The target was an RNA helicase from Bifidobacterium simiarum.

Target sequence: MTDDIRIQLDYLQGPIWISDYETGEPLTGNTIVDTDLEVRRINKEISDLYTSYYEIDSHGQACWFNEEKEKSDKPRMLHLLQQLNKRLSVINDGSFIVDDRETPRVEAL

Starting nanobody: QVQLVESGGGLVQAGGSLRLSCAASGRTSRIAGMGWFRQAPGKEREFVAVVLLVTGRTDYAHSVKGRFTISRDNAKNTVYLQMNSLKPEDTAVYYCAVSNALRGRELEEYWGQGTQVTVSS

Backbone model:
């Protein structure tokens, strides 16, 4: 049985799906992915960066998603996603397949 | 898909206090921010206070810093605005606002009906 590990960012979820609702850490059901300390560190760094795009809004709303900041951060986010994919590849014993939906999205920004 | 119920407005003398509350119901799990705006007659609606739910960060308009405090219930569906040292300039209709991330990065804004705050001199 081979697990599918999805990479995607959304409000309070990702990049590795599913995020634990209390900790934000990967909760995939694959022990290798869920317990690797480097995966957890990189996952948190990406999640924190993405969360920082939700800002207090000077546009007359309670909260705003700063698209311009996301676009300007494109190289940094792509680098972090590359690091995550590299670490996942290193630890993969054949028990999972990575479905990275986020890197193509960020490349198209 | 988010309903907002505001309460707490009224008439108060300058120097007095009021506490506004706003209860959110419906599809609340993806609320990203909650806050208060106000609009006096003939003026544009202006920002008063906000809390970002993912981080807990708050911010205030310069005109209310030190006098107003935004807070929320631990259940995160109700936000409060404690207004102290009220001035006649604070007279306005106060609106609760919620930014909902149901459509991902395109946040939807929901507004309460507004509650009148009148500060007499």
């Amino acid at each position: 049985m081979t697990d599918d590990i999805r990479i995607q960012l959304d409000y309070l979820q990702g990049p590795i799906w599913i995020s634990d609702y209390e900790t934000g850490e990967p909760l995939t059901g694959n022990t290798i992915v869920d317990t690797d300390l480097e995966v957890r560190r990189i996952n948190k760094e990406i999640s924190d960066l993405y969360t920082s795009y939700y800002e207090i809004d000077s546009h007359g709303q309670a909260c705003w998603f700063n698209e311009e900041k996301e676009k300007s951060d494109k190289p940094r986010m792509l680098h972090l996603l590359q690091q995550l994919n590299k670490r996942l590849s290193v630890i993969n014993d054949g028990s999972f397949i990575v479905d990275d939906r986020e890197t193509p999205r960020v490349e198209a920004l | 898909q988010v309903q907002l119920v505001e309460s707490g407005g009224g008439l108060v003398q300058a120097g007095g206090s009021l506490r506004l509350s706003c209860a959110a119901s419906g599809r609340t799990s993806r609320i990203a921010g909650m806050g208060w705006f106000r609009q006096a007659p003939g003026k544009e609606r202006e920002f008063v206070a906000v809390v970002l739910l993912v981080t807990g960060r708050t911010d205030y308009a310069h005109s209310v810093k030190g006098r107003f405090t935004i807070s929320r219930d631990n259940a995160k569906n109700t936000v409060y605005l404690q207004m102290n040292s009220l001035k006649p300039e604070d007279t306005a209709v106060y609106y609760c606002a919620v930014s909902n991330a149901l459509r991902g990065r395109e946040l939807e804004e929901y507004w309460g009906q507004g509650t009148q705050v009148t500060v007499s001199s």

Every structure and binding outcome here was predicted by computation, and none was measured.

## Trial 1: R30→N/A97→V

We begin with R30 in the binder's CDR1, which formed a salt bridge with target D10 and lay against target Y11, and A97 in CDR3, which grazed target A62. With both mutated, predicted binding was weaker, so the starting design remained our template.

V97 met target A62 more fully, but N30 lost the salt bridge and most of the Y11 contact, and binder L52 came away from target E55 and C63. Those losses probably outweighed the added packing.

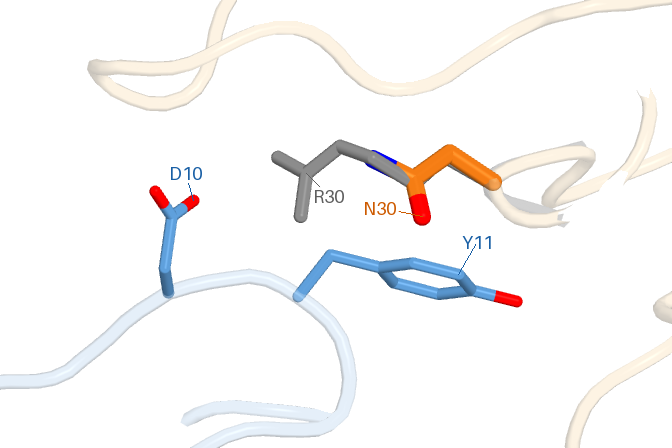
R30→N beside target D10 and Y11, with the old side chain gray, the new one orange and target residues blue. Only one of the repeated predictions is pictured each time, with dashes for its possible hydrogen bonds; the text goes by what most predictions agree on, which may be fewer bonds.

## Trial 2: R57→L

Binder R57, in CDR2, had no steady partner on the target. Leucine brought a predicted gain, and this variant became the template.

L57 only brushed target I56, while binder S99 and E109 each lost a contact with target A62. A nonpolar neighbor may suit I56, but the contacts don't really explain the gain.

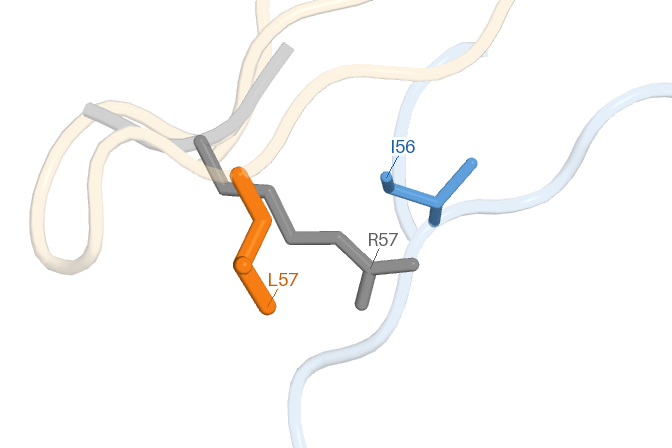
R57→L near target I56.

## Trial 3: G33→R

Binder G33, in CDR1, lightly touched target A62 and C63. Arginine caused a large predicted loss and was dropped.

The complex could no longer be modelled reliably. Glycine has no side chain, so there may have been no room for a long one.

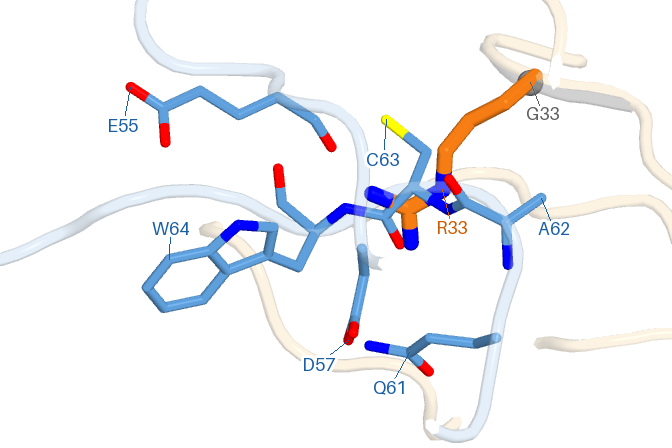
G33→R overlaid on the template's pose, with target E55, D57 and Q61 through W64.

## Trial 4: V54→I/N100→L

In the binder's CDR2, V54 rested against target Y11, L12 and T51, whereas N100 in CDR3 made no lasting contact. Predicted affinity hardly moved, and the template stayed.

I54 traded target Y11 for Y21, and L100 still found no partner. One hydrophobic contact seems to have replaced another.

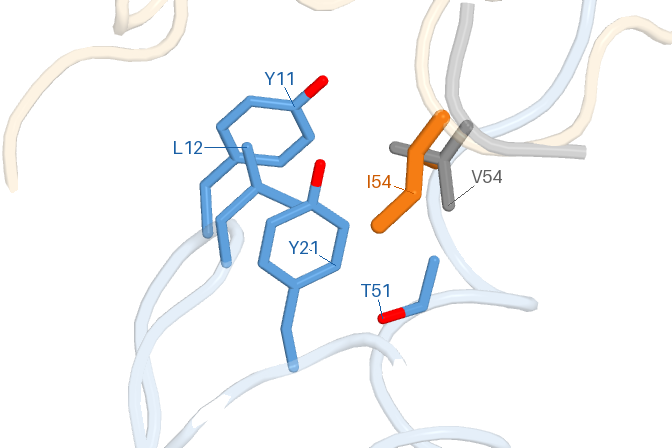
V54→I among target Y11, L12, Y21 and T51.

## Trial 5: S99→V/L102→M

Now consider CDR3, where binder S99 hydrogen-bonded to the backbone of target A62 and C63, and L102 skimmed target D10. This pair was predicted to be harmful and was not kept.

V99 pressed against target Q61, A62 and C63, but valine has no hydroxyl for those bonds, which was a plausible cost. M102 stayed peripheral, and binder R105 lost its hydrogen bond to target Y50.

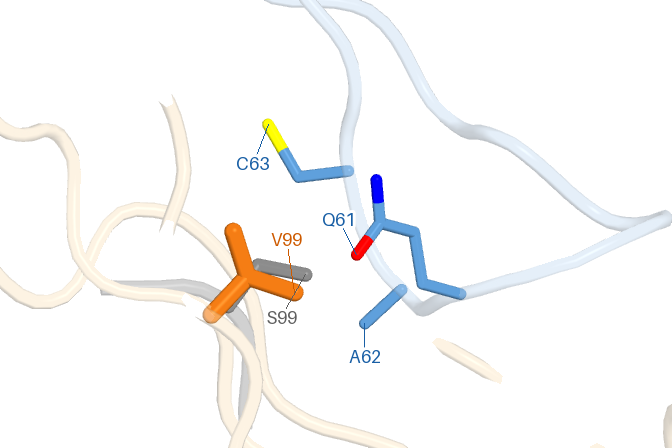
S99→V beside target Q61, A62 and C63.

## Trial 6: D59→H/E109→W

Two acidic binder residues changed together: D59 in CDR2, which touched target I56, and E109 in CDR3, which touched target Q61. Predicted binding was far weaker, leaving the template unchanged.

No dependable pose emerged. Bulky rings or lost negative charge could have been responsible, at either position.

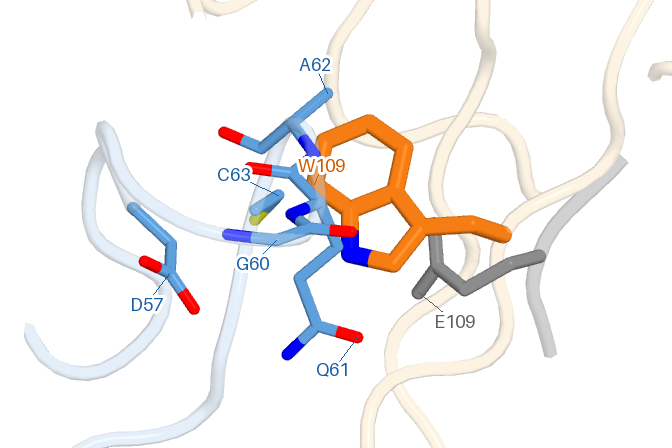
E109→W overlaid on the template's pose, with target D57 and G60 through C63.

## Trial 7: S29→F/L52→I

Binder S29 in CDR1 just reached target L12, while L52 in CDR2 sat against target E55, I56 and C63. The result was a large predicted loss, and neither mutation was retained.

Yet I52 kept the same partners, and F29 merely grazed target Y11 and L12. The contacts leave this one unexplained.

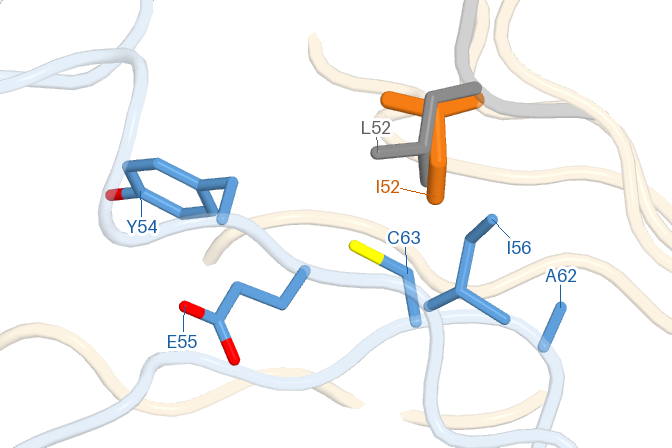
L52→I with target Y54, E55, I56, A62 and C63.

## Trial 8: G33→I

We return to binder G33 and its light contact with target A62 and C63. With isoleucine, predicted affinity was far lower, so glycine stayed.

Again there was no trustworthy pose. A charged and a hydrophobic side chain had now fared alike, which suggested that the problem was space.

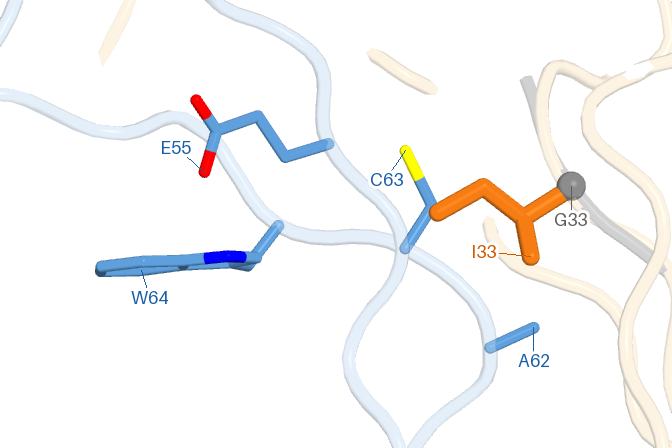
G33→I overlaid on the template's pose, with target E55, A62, C63 and W64.

## Trial 9: L52→Y/R103→F

Here aromatic rings replaced binder L52, which lay against target E55, I56 and C63, and R103 in CDR3, which brushed target D10. The combination was predicted to be very harmful and was discarded.

The binder could not be placed with confidence. Tyrosine may have crowded the leucine's site, although we can't separate its effect from the phenylalanine's.

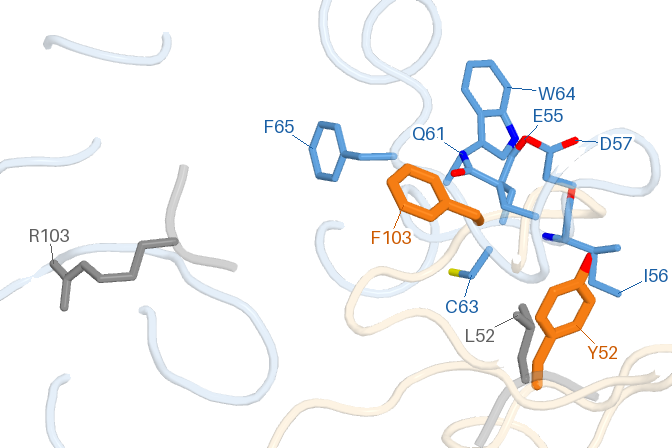
L52→Y/R103→F overlaid on the template's pose, with target residues including E55, I56, C63 and W64.

## Trial 10: R105→Y

Binder R105, in CDR3, hydrogen-bonded to target Y50 and the L9 backbone and formed a salt bridge with target E102. It also leaned on Y50, F65 and the target's own R105, a like charge. Tyrosine made predicted binding much weaker, and arginine was retained.

No reliable pose remained. Arginine's reach and polar bonds were apparently worth more than any relief from charge repulsion.

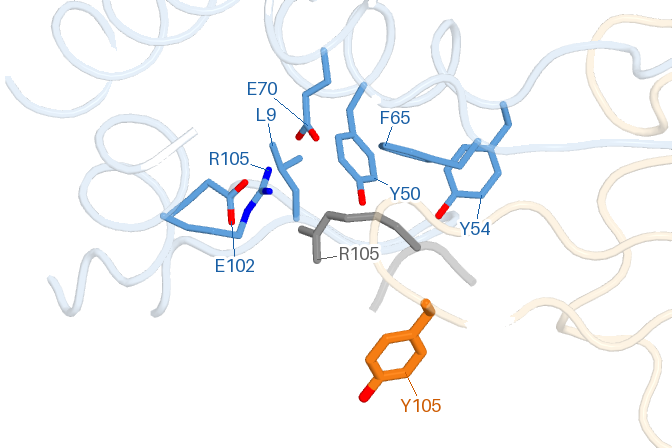
Binder R105→Y overlaid on the template's pose, with target residues including L9, Y50, F65, E102 and R105.

## Trial 11: S99→I/R103→S

Binder S99 bonded to the target backbone at A62 and C63, and R103 lay at the edge of target D10. Mutating both gave a large predicted loss, so the template stood.

S103 stayed marginal. I99 touched target Q61, A62 and C63 without hydrogen bonds, and binder A32, F37 and L107 each lost some packing. As with valine, a branched, nonpolar side chain looked like a poor substitute for serine, though neither was tested alone.

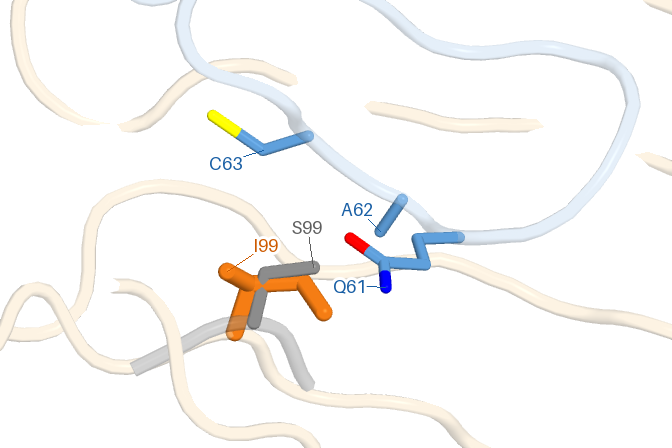
S99→I beside target Q61, A62 and C63.

## Trial 12: R30→Y/R103→P

Recall that binder R30 paired with target D10 and lay against Y11, while R103 only grazed D10. Predicted affinity was higher, and both mutations entered the template.

Y30 gave up the salt bridge but kept the Y11 contact, and P103 still skimmed D10. New hydrogen bonds joined the binder's G104 backbone to target D10, and binder E109 to target Q61. Proline may have steadied CDR3, and tyrosine may have suited its aromatic neighbor.

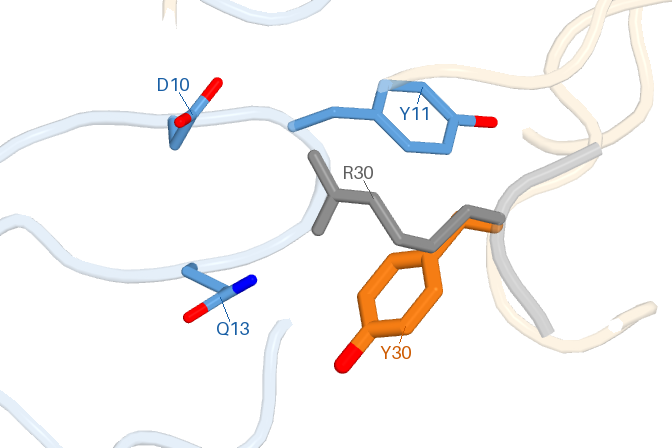
R30→Y with target D10, Y11 and Q13.

## Trial 13: I31→N

Binder I31, in CDR1, hydrogen-bonded to target Y11 through its backbone. Asparagine was predicted to be harmless but offered no advantage, and it was not carried forward.

N31 made the same bond, although binder Y30 slipped off Y11. A backbone contact presumably depended little on the side chain.

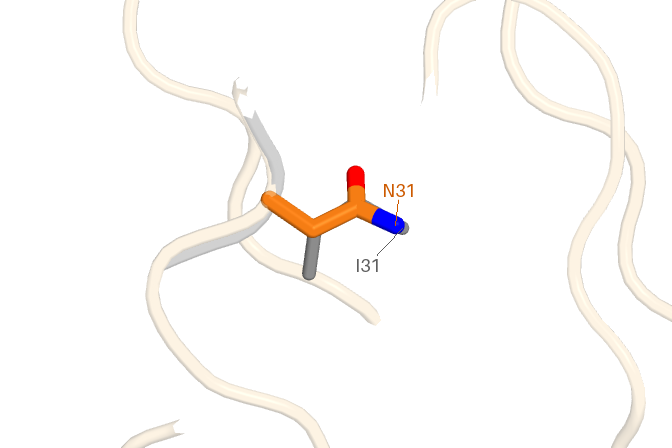
I31→N, with no target residue close enough to be drawn.

## Trial 14: A32→V/L53→W

Binder A32 in CDR1 nestled against target Y11 and C63, while L53 in CDR2 had no stable contact. Together the mutations gave stronger predicted binding and a new template.

V32 kept both partners and also reached target Y54, whereas W53 found none. Binder F37 and E109 gained contacts with target A62, as binder L52 and V54 lost some packing. Valine plausibly filled a small hydrophobic gap, but an indirect contribution from tryptophan remained possible.

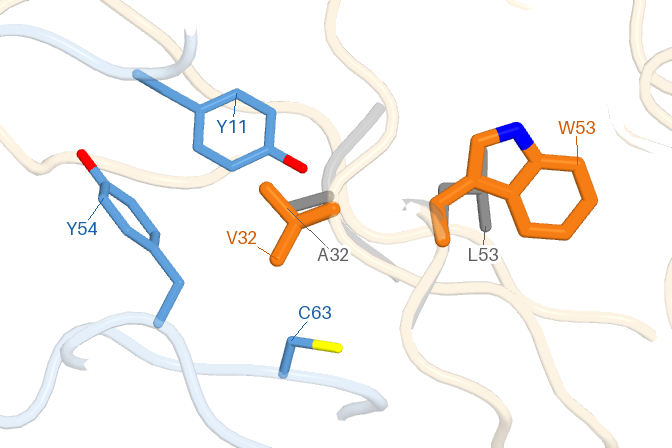
A32→V/L53→W with target Y11, Y54 and C63.

## Trial 15: Y30→W/R105→V

At this point binder Y30 rested on target Y11, and binder R105 bonded to target Y50 while touching target F65 and R105. Predicted affinity fell sharply, and both mutations were set aside.

The model gave no credible pose. The earlier tyrosine substitution at binder position 105 made losing arginine the likelier cause, without clearing tryptophan.

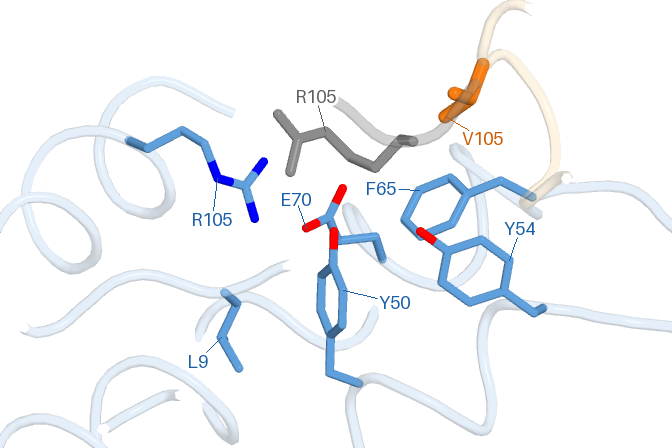
Binder R105→V overlaid on the template's pose, with target L9, Y50, Y54, F65, E70 and R105.

## Trial 16: Y30→R

This mutation put the original arginine back where binder Y30 lay against target Y11. It produced a predicted loss, so tyrosine stayed.

R30 regained the salt bridge to target D10 and bonded to the Y11 backbone, but binder G104 lost its bond to D10. Perhaps the two competed for that aspartate. In this background, tyrosine was favored in its own right.

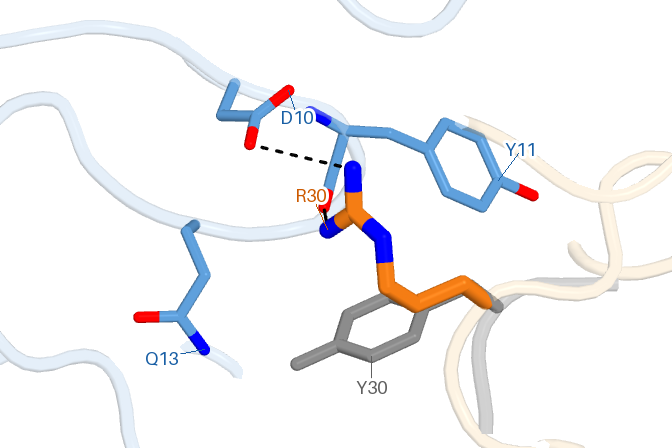
Y30→R with target D10, Y11 and Q13.

## What the predictions favored

The best design came from trial 14 and carried R30→Y/A32→V/L53→W/R57→L/R103→P. Its predicted binding was far stronger than the starting nanobody's, with a confidently modelled interface.

Final sequence: QVQLVESGGGLVQAGGSLRLSCAASGRTSYIVGMGWFRQAPGKEREFVAVVLWVTGLTDYAHSVKGRFTISRDNAKNTVYLQMNSLKPEDTAVYYCAVSNALPGRELEEYWGQGTQVTVSS

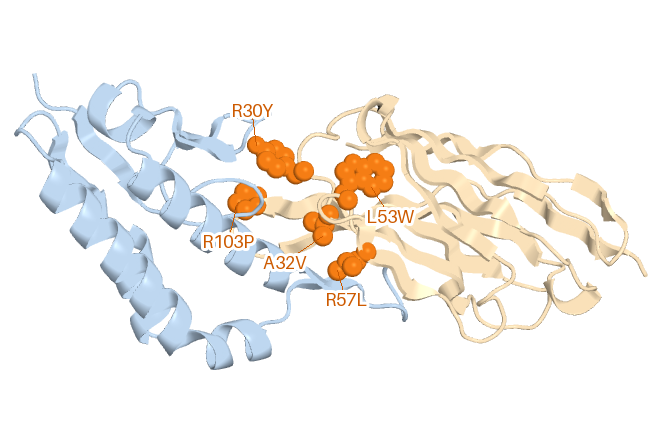
The final complex, with the target pale blue, the binder pale orange and side chains that differ from the start as orange spheres.

So what did this target want? Around its D10 and Y11 loop, the predictions favored tyrosine at binder position 30 and backbone hydrogen bonds from positions 31 and 104. Valine at 32, introduced together with W53, spanned target Y11, Y54 and C63.

Along the target's stretch from Y54 to F65, the favored design packed with hydrophobic binder residues F37, F47, V50, L52 and L107, while S99 and E109 bonded to the target backbone and D59 touched target I56. At binder position 105 the predictions favored arginine, reaching target Y50 and F65 despite the nearby positive charge.

They disfavored bulky replacements for binder G33 and the loss of binder R105. On the weaker evidence of paired mutations, they also argued for keeping a small hydroxyl side chain at 99, leucine at 52, and the acids at 59 and 109.